# Mutational analysis of a minibinder against a DUF1642 protein

The target was the DUF1642 domain-containing protein from *Lacticaseibacillus paracasei*.

Target sequence: MSEEKLYAVKTDEGEFLSFSDDGDSVWNKAVGHFETDKQKARSWAYNRGGHVVTFVEEPEKVVLTKEQAEIVEEARVSDIPATHISCYTDAYNSEESLLIKAYVNGYTVAKEKKYNVKVPKKWSGDDKHYWSKIRDGSVMLMWAYLSNKDYVIPNQQFTEAEIEHYGLQDCEKEEVTDDGK

Starting minibinder sequence: GSLSRVEEWLTEEEYEALAELLREAAEGREAEVIVYEYEGDSGLGLVIPEDVSLEGLRRFRERVAEIVERENAREIFAYIVNQMIFIAERREQ

The two are predicted to dock like this:
Amino acid sequence: MSEEKLYAVKTDEGEFLSFSDDGDSVWNKAVGHFETDKQKARSWAYNRGGHVVTFVEEPEKVVLTKEQAEIVEEARVSDIPATHISCYTDAYNSEESLLIKAYVNGYTVAKEKKYNVKVPKKWSGDDKHYWSKIRDGSVMLMWAYLSNKDYVIPNQQFTEAEIEHYGLQDCEKEEVTDDGK
Amino acid sequence: GSLSRVEEWLTEEEYEALAELLREAAEGREAEVIVYEYEGDSGLGLVIPEDVSLEGLRRFRERVAEIVERENAREIFAYIVNQMIFIAERREQ
């Protein structure tokens, strides 16, 4: 819906046209005169050199969760992207509209803190065991070494909401960093 | 030689009894008592269907207390079952 455009005149070398107080042409890589009238910018290019370039305001980017971003990126590789978004969002709220906007204009991802949640030392005998869960319609709580990636592939990362969901609030937790995992 | 870490937590008889009781609480759906041992690591857990009834979970908890001899194992399974009860209570509000 934004139709506001600005025009400037630019050389092939990346310099923009501006004017001195006396009306003389000034070419500068960092500063140029902007014009809303395209024909006026065309006249400048004809009379002073260079070519017209069009500027538009960068669209505002929405903030998505990681899960929402995955839906958008799956839609980008789908033969039927609009249907994909519609199938994976709630039709009775603004989520569909949000993801369509994200698809067209881009988005940023909210960084949600993740934690590894420790099993009490009195049970595991050490500080190296962490709770693990499954997300497939069954609920499992079990523990394993955090770095035991070749043994079982448990999901050991919890959001604060998941910690509350599983009732693990009383357990010690450690924030997950991007580099260690 | 030394006992396995599985036997440190549950006897074979206790494991089988708990597995049967958990399956009864799950009403024929998939449920497991997990006791694993791998290269010096060990762990305990339960796999419980999301829709196991609150009554089934409470009954299982009572039976765990009766069957499991070792205090640490009783505490661990009670803790896990209590978390599942917590989840089930919130679902039924």

All structures and binding effects described here were computed rather than measured, and only experiments could confirm them.

## The loop at position 50 and the third helix

Round 1 introduced Glu50Asn and Asn72Asp into the binder, and predicted binding moved sharply downward from the starting design, which remained the running best. Glu50, in a loop, had rested against target Gly137, Ser138 and Val139, while Asn72, in the third helix, had only grazed target Lys122 and Trp123. The variant could not be placed reliably on the target, and the loss could not be assigned to either mutation alone.

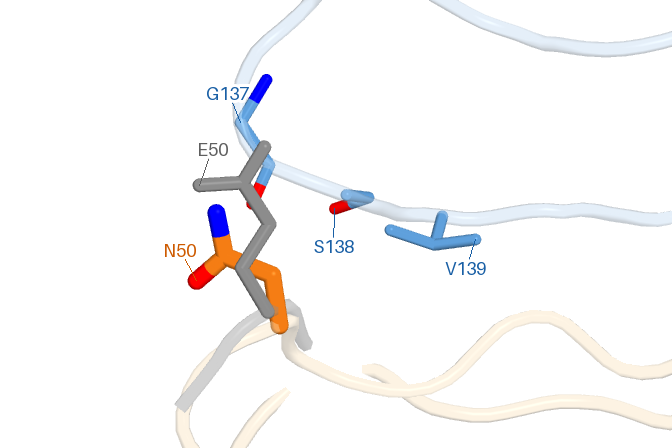
Glu50Asn is overlaid on the earlier design's pose, with the old side chain in gray, the new one in orange, and target Gly137, Ser138 and Val139 in blue. Dashes in these pictures mark polar contacts in a single prediction; some don't hold up in repeat predictions, and the text doesn't count them.

In round 2 the mutation was Tyr79Arg, and the prediction was much weaker binding. The tyrosine had projected from the third helix into a hydrophobic cluster of target Trp123, Trp131 and Leu168. No dependable binding mode emerged with arginine, whose flexible, charged side chain was probably a poor substitute for an aromatic ring in these surroundings.

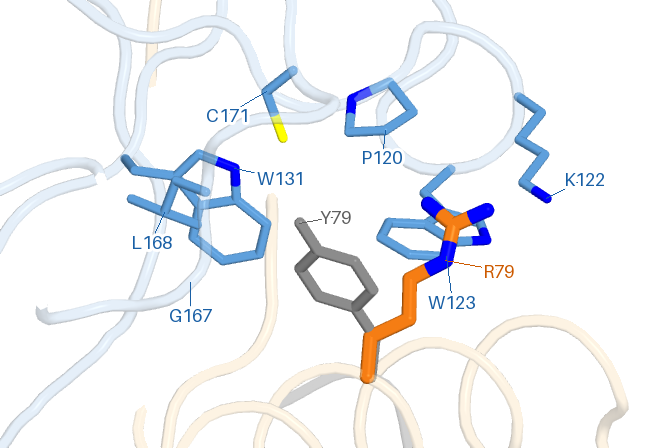
Tyr79Arg is overlaid on the earlier pose near target Trp123, Trp131 and Leu168.

Ile76Ala, in round 3, amounted to a downgrade in predicted binding. Ile76, about one helical turn from Tyr79, had lain against target Trp123 and Trp143, and the position of the alanine variant was uncertain. In this starting background, the interface apparently could not spare the nonpolar surface of the larger side chain.

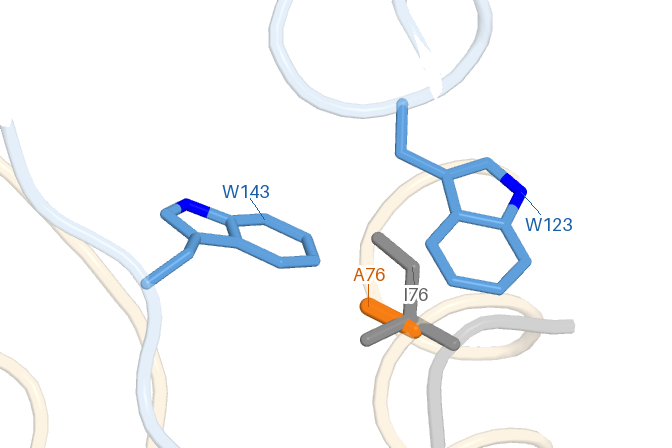
Ile76Ala is shown with target Trp123 and Trp143.

## The strands and the helical face

With Asp41Asn in round 4, modelled binding moved neither appreciably up nor down, and the mutation was not kept. Asp41, in the binder's second strand, had contacted target Tyr145. Asparagine preserved that contact and also reached target Trp143 as the binder shifted, which suggested that the negative charge was dispensable here.

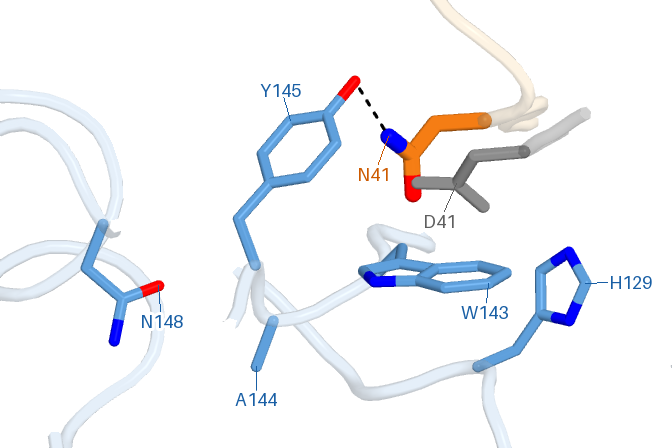
Asp41Asn is shown with target His129, Trp143, Ala144 and Tyr145.

Round 5 combined Val47Glu with Glu75Leu, and the computed result was greatly weakened binding. Val47, in the second strand, had sat against target Met140, whereas Glu75, in the third helix, had both leaned on and hydrogen-bonded to target Trp123. The variant lacked a trustworthy placement. A carboxylate beside the methionine or the removal of a hydrogen-bonding group could each have contributed.

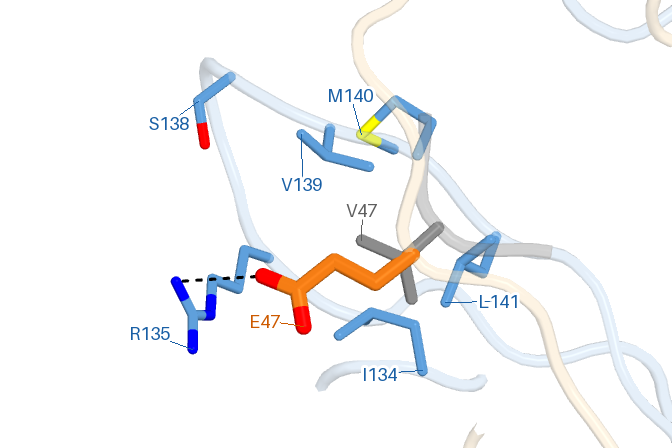
Val47Glu is shown with target Ile134, Ser138, Val139 and Met140.

Leu44Val and Glu75Phe, paired in round 6, were a predicted downgrade. The backbone of Leu44, in the second strand, had been hydrogen-bonded to that of target Trp143. Valine could in principle keep such a bond, whereas phenylalanine could not reproduce the side-chain hydrogen bond of Glu75. With no reliable structure for the variant, however, neither mutation could be singled out.

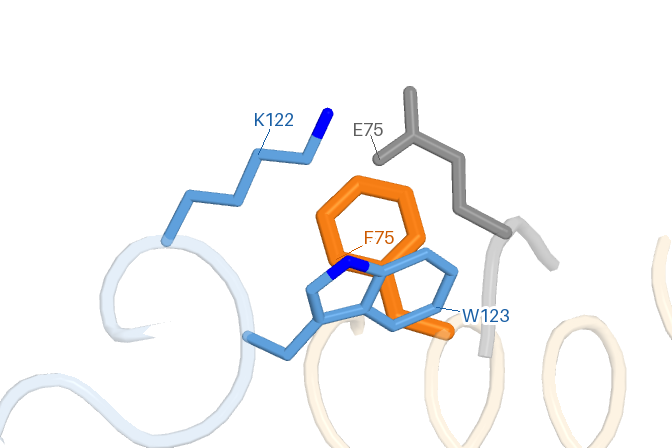
Glu75Phe is shown with target Lys122 and Trp123.

After Glu37Leu and Glu75Met in round 7, expected binding moved downward. Glu37, in the first strand, had made no persistent contact with the target, and the modelled complex was again uncertain. All three variants lacking Glu75 had now fared worse, consistent with a useful interaction with target Trp123, although each carried a second mutation.

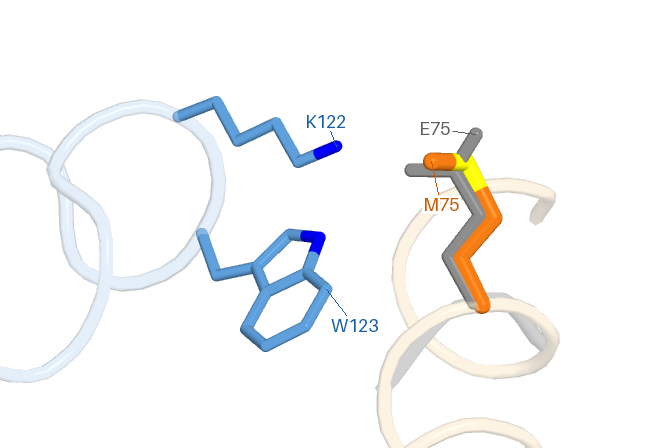
Glu75Met is overlaid on the earlier pose beside target Lys122 and Trp123.

In round 8 the mutation was Ile87Val, and binding was predicted to weaken relative to the running best. Ile87, farther along the third helix, had nestled against target His165 and Tyr166. Valine is only one carbon smaller, yet it gave no well-defined complex, suggesting that the reach of isoleucine mattered beside these aromatic residues.

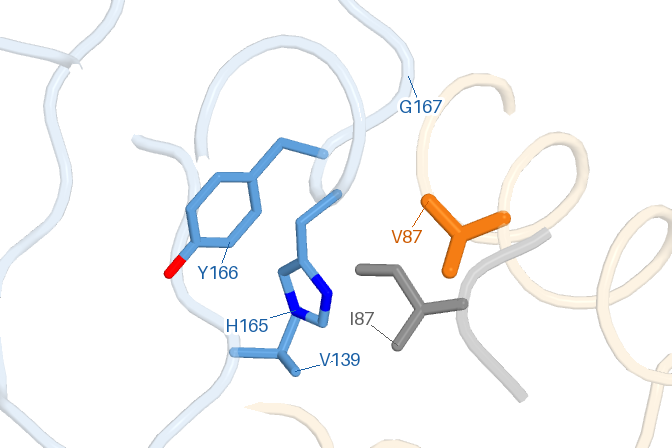
Ile87Val is shown with target Val139, His165, Tyr166 and Gly167.

Tyr38Asp and Asn72Leu, in round 9, were together roughly neutral for predicted binding and were not retained. Position 38, in the first strand, had no lasting target contact with either residue. Leu72 settled against target Trp123, which asparagine had only brushed, and binder Arg90 gained a hydrogen bond to the backbone of target His165. These gains may have been offset as Glu50 withdrew from target Gly137 and Ser138, and binder Gln83 from target Gly167.

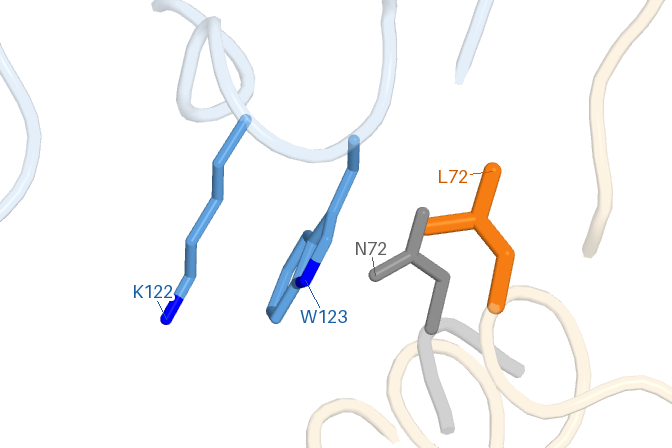
Asn72Leu is shown with target Lys122 and Trp123.

Round 10 introduced Ile48Met and Glu50Leu, and modelled binding fell steeply. Ile48, in the second strand, had made only glancing contact with target Ser138 and Val139, near the patch met by Glu50. The variant had no credible placement. Both variants that replaced Glu50 had fared badly, but neither isolated it, and round 9 had shed some of its contacts at no net cost, so the cause remained unclear.

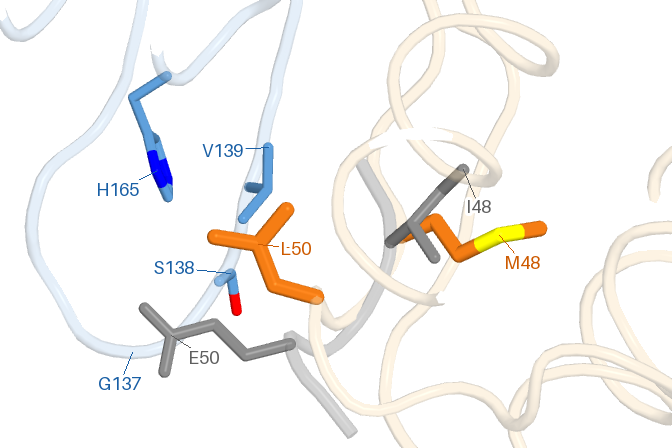
Ile48Met and Glu50Leu are overlaid on the earlier pose near target Gly137, Ser138, Val139 and His165.

For Asp41Ala in round 11, the prediction was essentially unchanged binding, leaving the starting design as the running best. Alanine retained only a faint contact with target Tyr145, while binder Tyr36 gained one with target Met142. Together with round 4, this suggested that the starting interface depended little on the side chain at position 41.

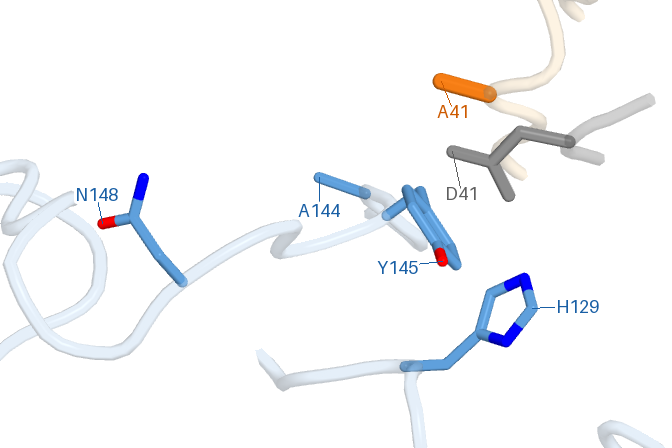
Asp41Ala is shown with target His129, Ala144, Tyr145 and Asn148.

## Positions facing the target's loops

Ile48Val and Gln83Lys, in round 12, were an upgrade to predicted binding, and the variant became the running best. In the third helix, Lys83 kept the contacts of glutamine with target Leu141 and Gly167, adding a hydrogen bond to the Gly167 backbone and a salt bridge with target Asp170. Val48 formed a backbone-to-backbone hydrogen bond with target Val139, which isoleucine had scarcely reached. Binder Tyr79 also gained a hydrogen bond to Asp170, while Glu50 lost touch with target Ser138. Charge complementarity and closer strand pairing were both plausible causes, but their contributions could not be separated.

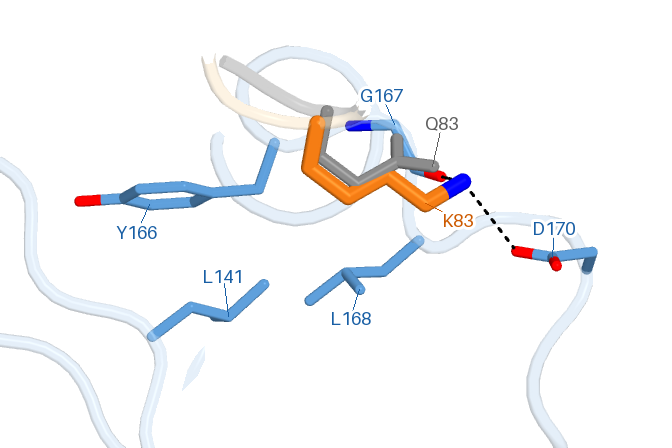
Gln83Lys is shown with target Leu141, Gly167, Leu168 and Asp170.

With Val47Arg in round 13, computed binding moved upward, and the mutation was carried forward. Arginine maintained the contact of valine with target Met140, lay against and hydrogen-bonded to target Ser138, and formed a salt bridge with target Asp136. Its aliphatic stem probably stood in for valine while its positive tip reached the acidic loop residue. That same aspartate might have repelled the glutamate introduced in round 5.

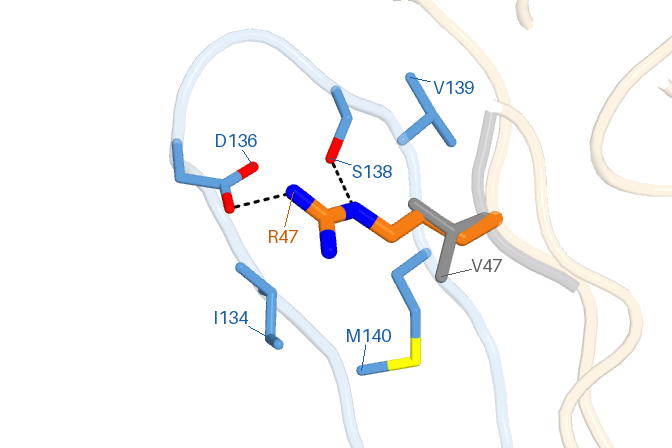
Val47Arg is shown with target Asp136, Ser138 and Met140.

## Along the third helix

Round 14 applied Ile76Ala to the new background, and the prediction was improved binding, making this variant the running best. Like isoleucine, alanine contacted target Trp123 and Trp143. Binder Asp41 gained contact with target Ala144, and binder Met84 with target Leu141, although Arg47 lost its hydrogen bond to target Ser138.

The same mutation had been unfavorable in round 3. Possibly the interactions acquired since then held the binder in place, allowing a smaller residue to seat the helix more closely. The contacts did not establish that explanation, but the predicted effect clearly depended on the rest of the sequence.

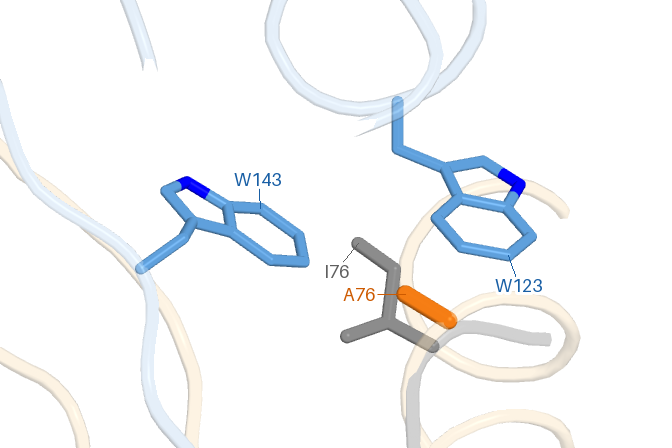
Ile76Ala is shown beside target Trp123 and Trp143.

Lys83His and Phe86Ile, in round 15, were a large downgrade in predicted binding and were discarded. Lys83 had engaged target Leu141, Gly167, Leu168 and Asp170, while Phe86 had covered target His165, Tyr166 and Gly167. No convincing arrangement was found for the variant. Histidine, being shorter and mostly uncharged, was unlikely to sustain the salt bridge, and isoleucine lacked the broad face of phenylalanine; either could have been responsible.

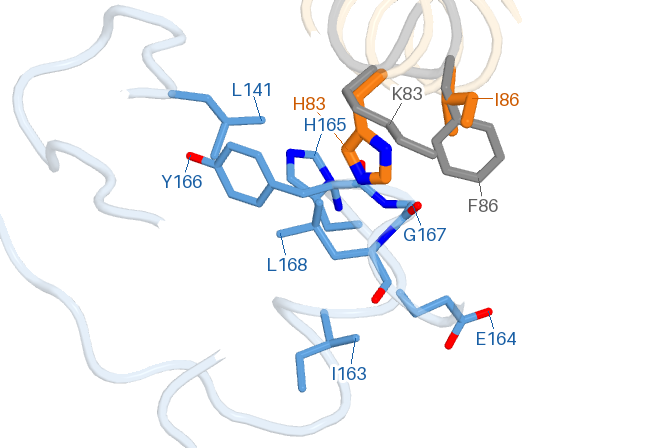
Lys83His and Phe86Ile are overlaid on the earlier pose near target Leu141, His165, Tyr166, Gly167 and Leu168.

After Arg90Lys in round 16, modelled binding dropped far below the running best. Arg90 had hydrogen-bonded to the backbone of target Glu164, a residue that lysine hardly touched. Binder Arg47, Tyr79 and Met84 also lost contacts with target Ser138, Leu168 and Leu141, respectively. Since the charge was conserved, the length and hydrogen-bonding geometry of arginine probably helped to position the helix.

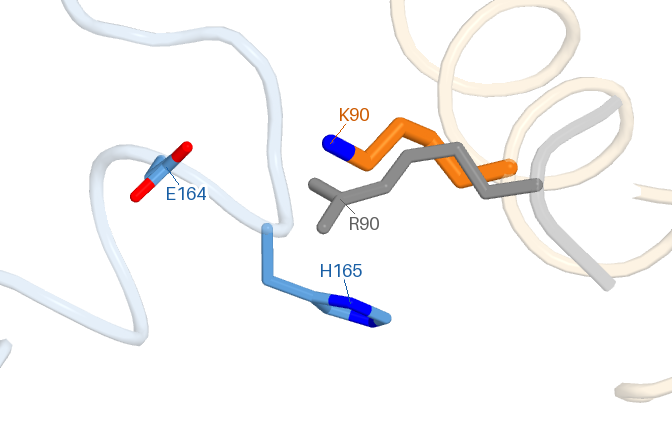
Arg90Lys is shown with target Glu164 and His165.

## The interface as a whole

The best design was that of round 14, which carried Val47Arg, Ile48Val, Ile76Ala and Gln83Lys. It was predicted to bind far better than the starting design, with a confidently modelled interface.

Final sequence: GSLSRVEEWLTEEEYEALAELLREAAEGREAEVIVYEYEGDSGLGLRVPEDVSLEGLRRFRERVAEIVERENAREAFAYIVNKMIFIAERREQ

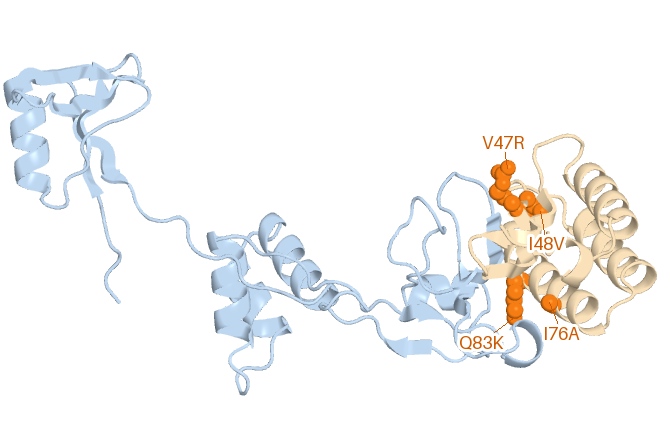
The final complex is shown with the target in pale blue, the binder in pale orange, and the side chains that differ from the start as orange spheres.

The predictions favored a binder that combined strand pairing with a closely fitted helix. In the second strand, Leu44, Leu46 and Val48 made backbone hydrogen bonds with target Trp143, Leu141 and Val139, supported by nonpolar contacts from binder Trp9, Ile34 and Tyr36. A long, positive side chain was preferred at position 47, although only its contacts with target Ser138 and Met140, and not the salt bridge, were evident in the final model.

On the third helix, the predictions favored an aromatic Tyr79 against the target's tryptophans, a positive Lys83 beside target Asp170, bulky hydrophobic residues at positions 84, 86 and 87, and Arg90 reaching the backbone of target Glu164. Alanine was preferred at position 76 only after positions 47, 48 and 83 had changed. Position 41, on the strand, tolerated neutral replacements, at least in the starting design.

The predictions argued most directly against arginine at position 79 and shorter side chains at positions 87 and 90, even for seemingly conservative substitutions. Replacing Glu50, Glu75 or Phe86, or placing an acid at position 47, was also disfavored, though that evidence came only from paired mutations.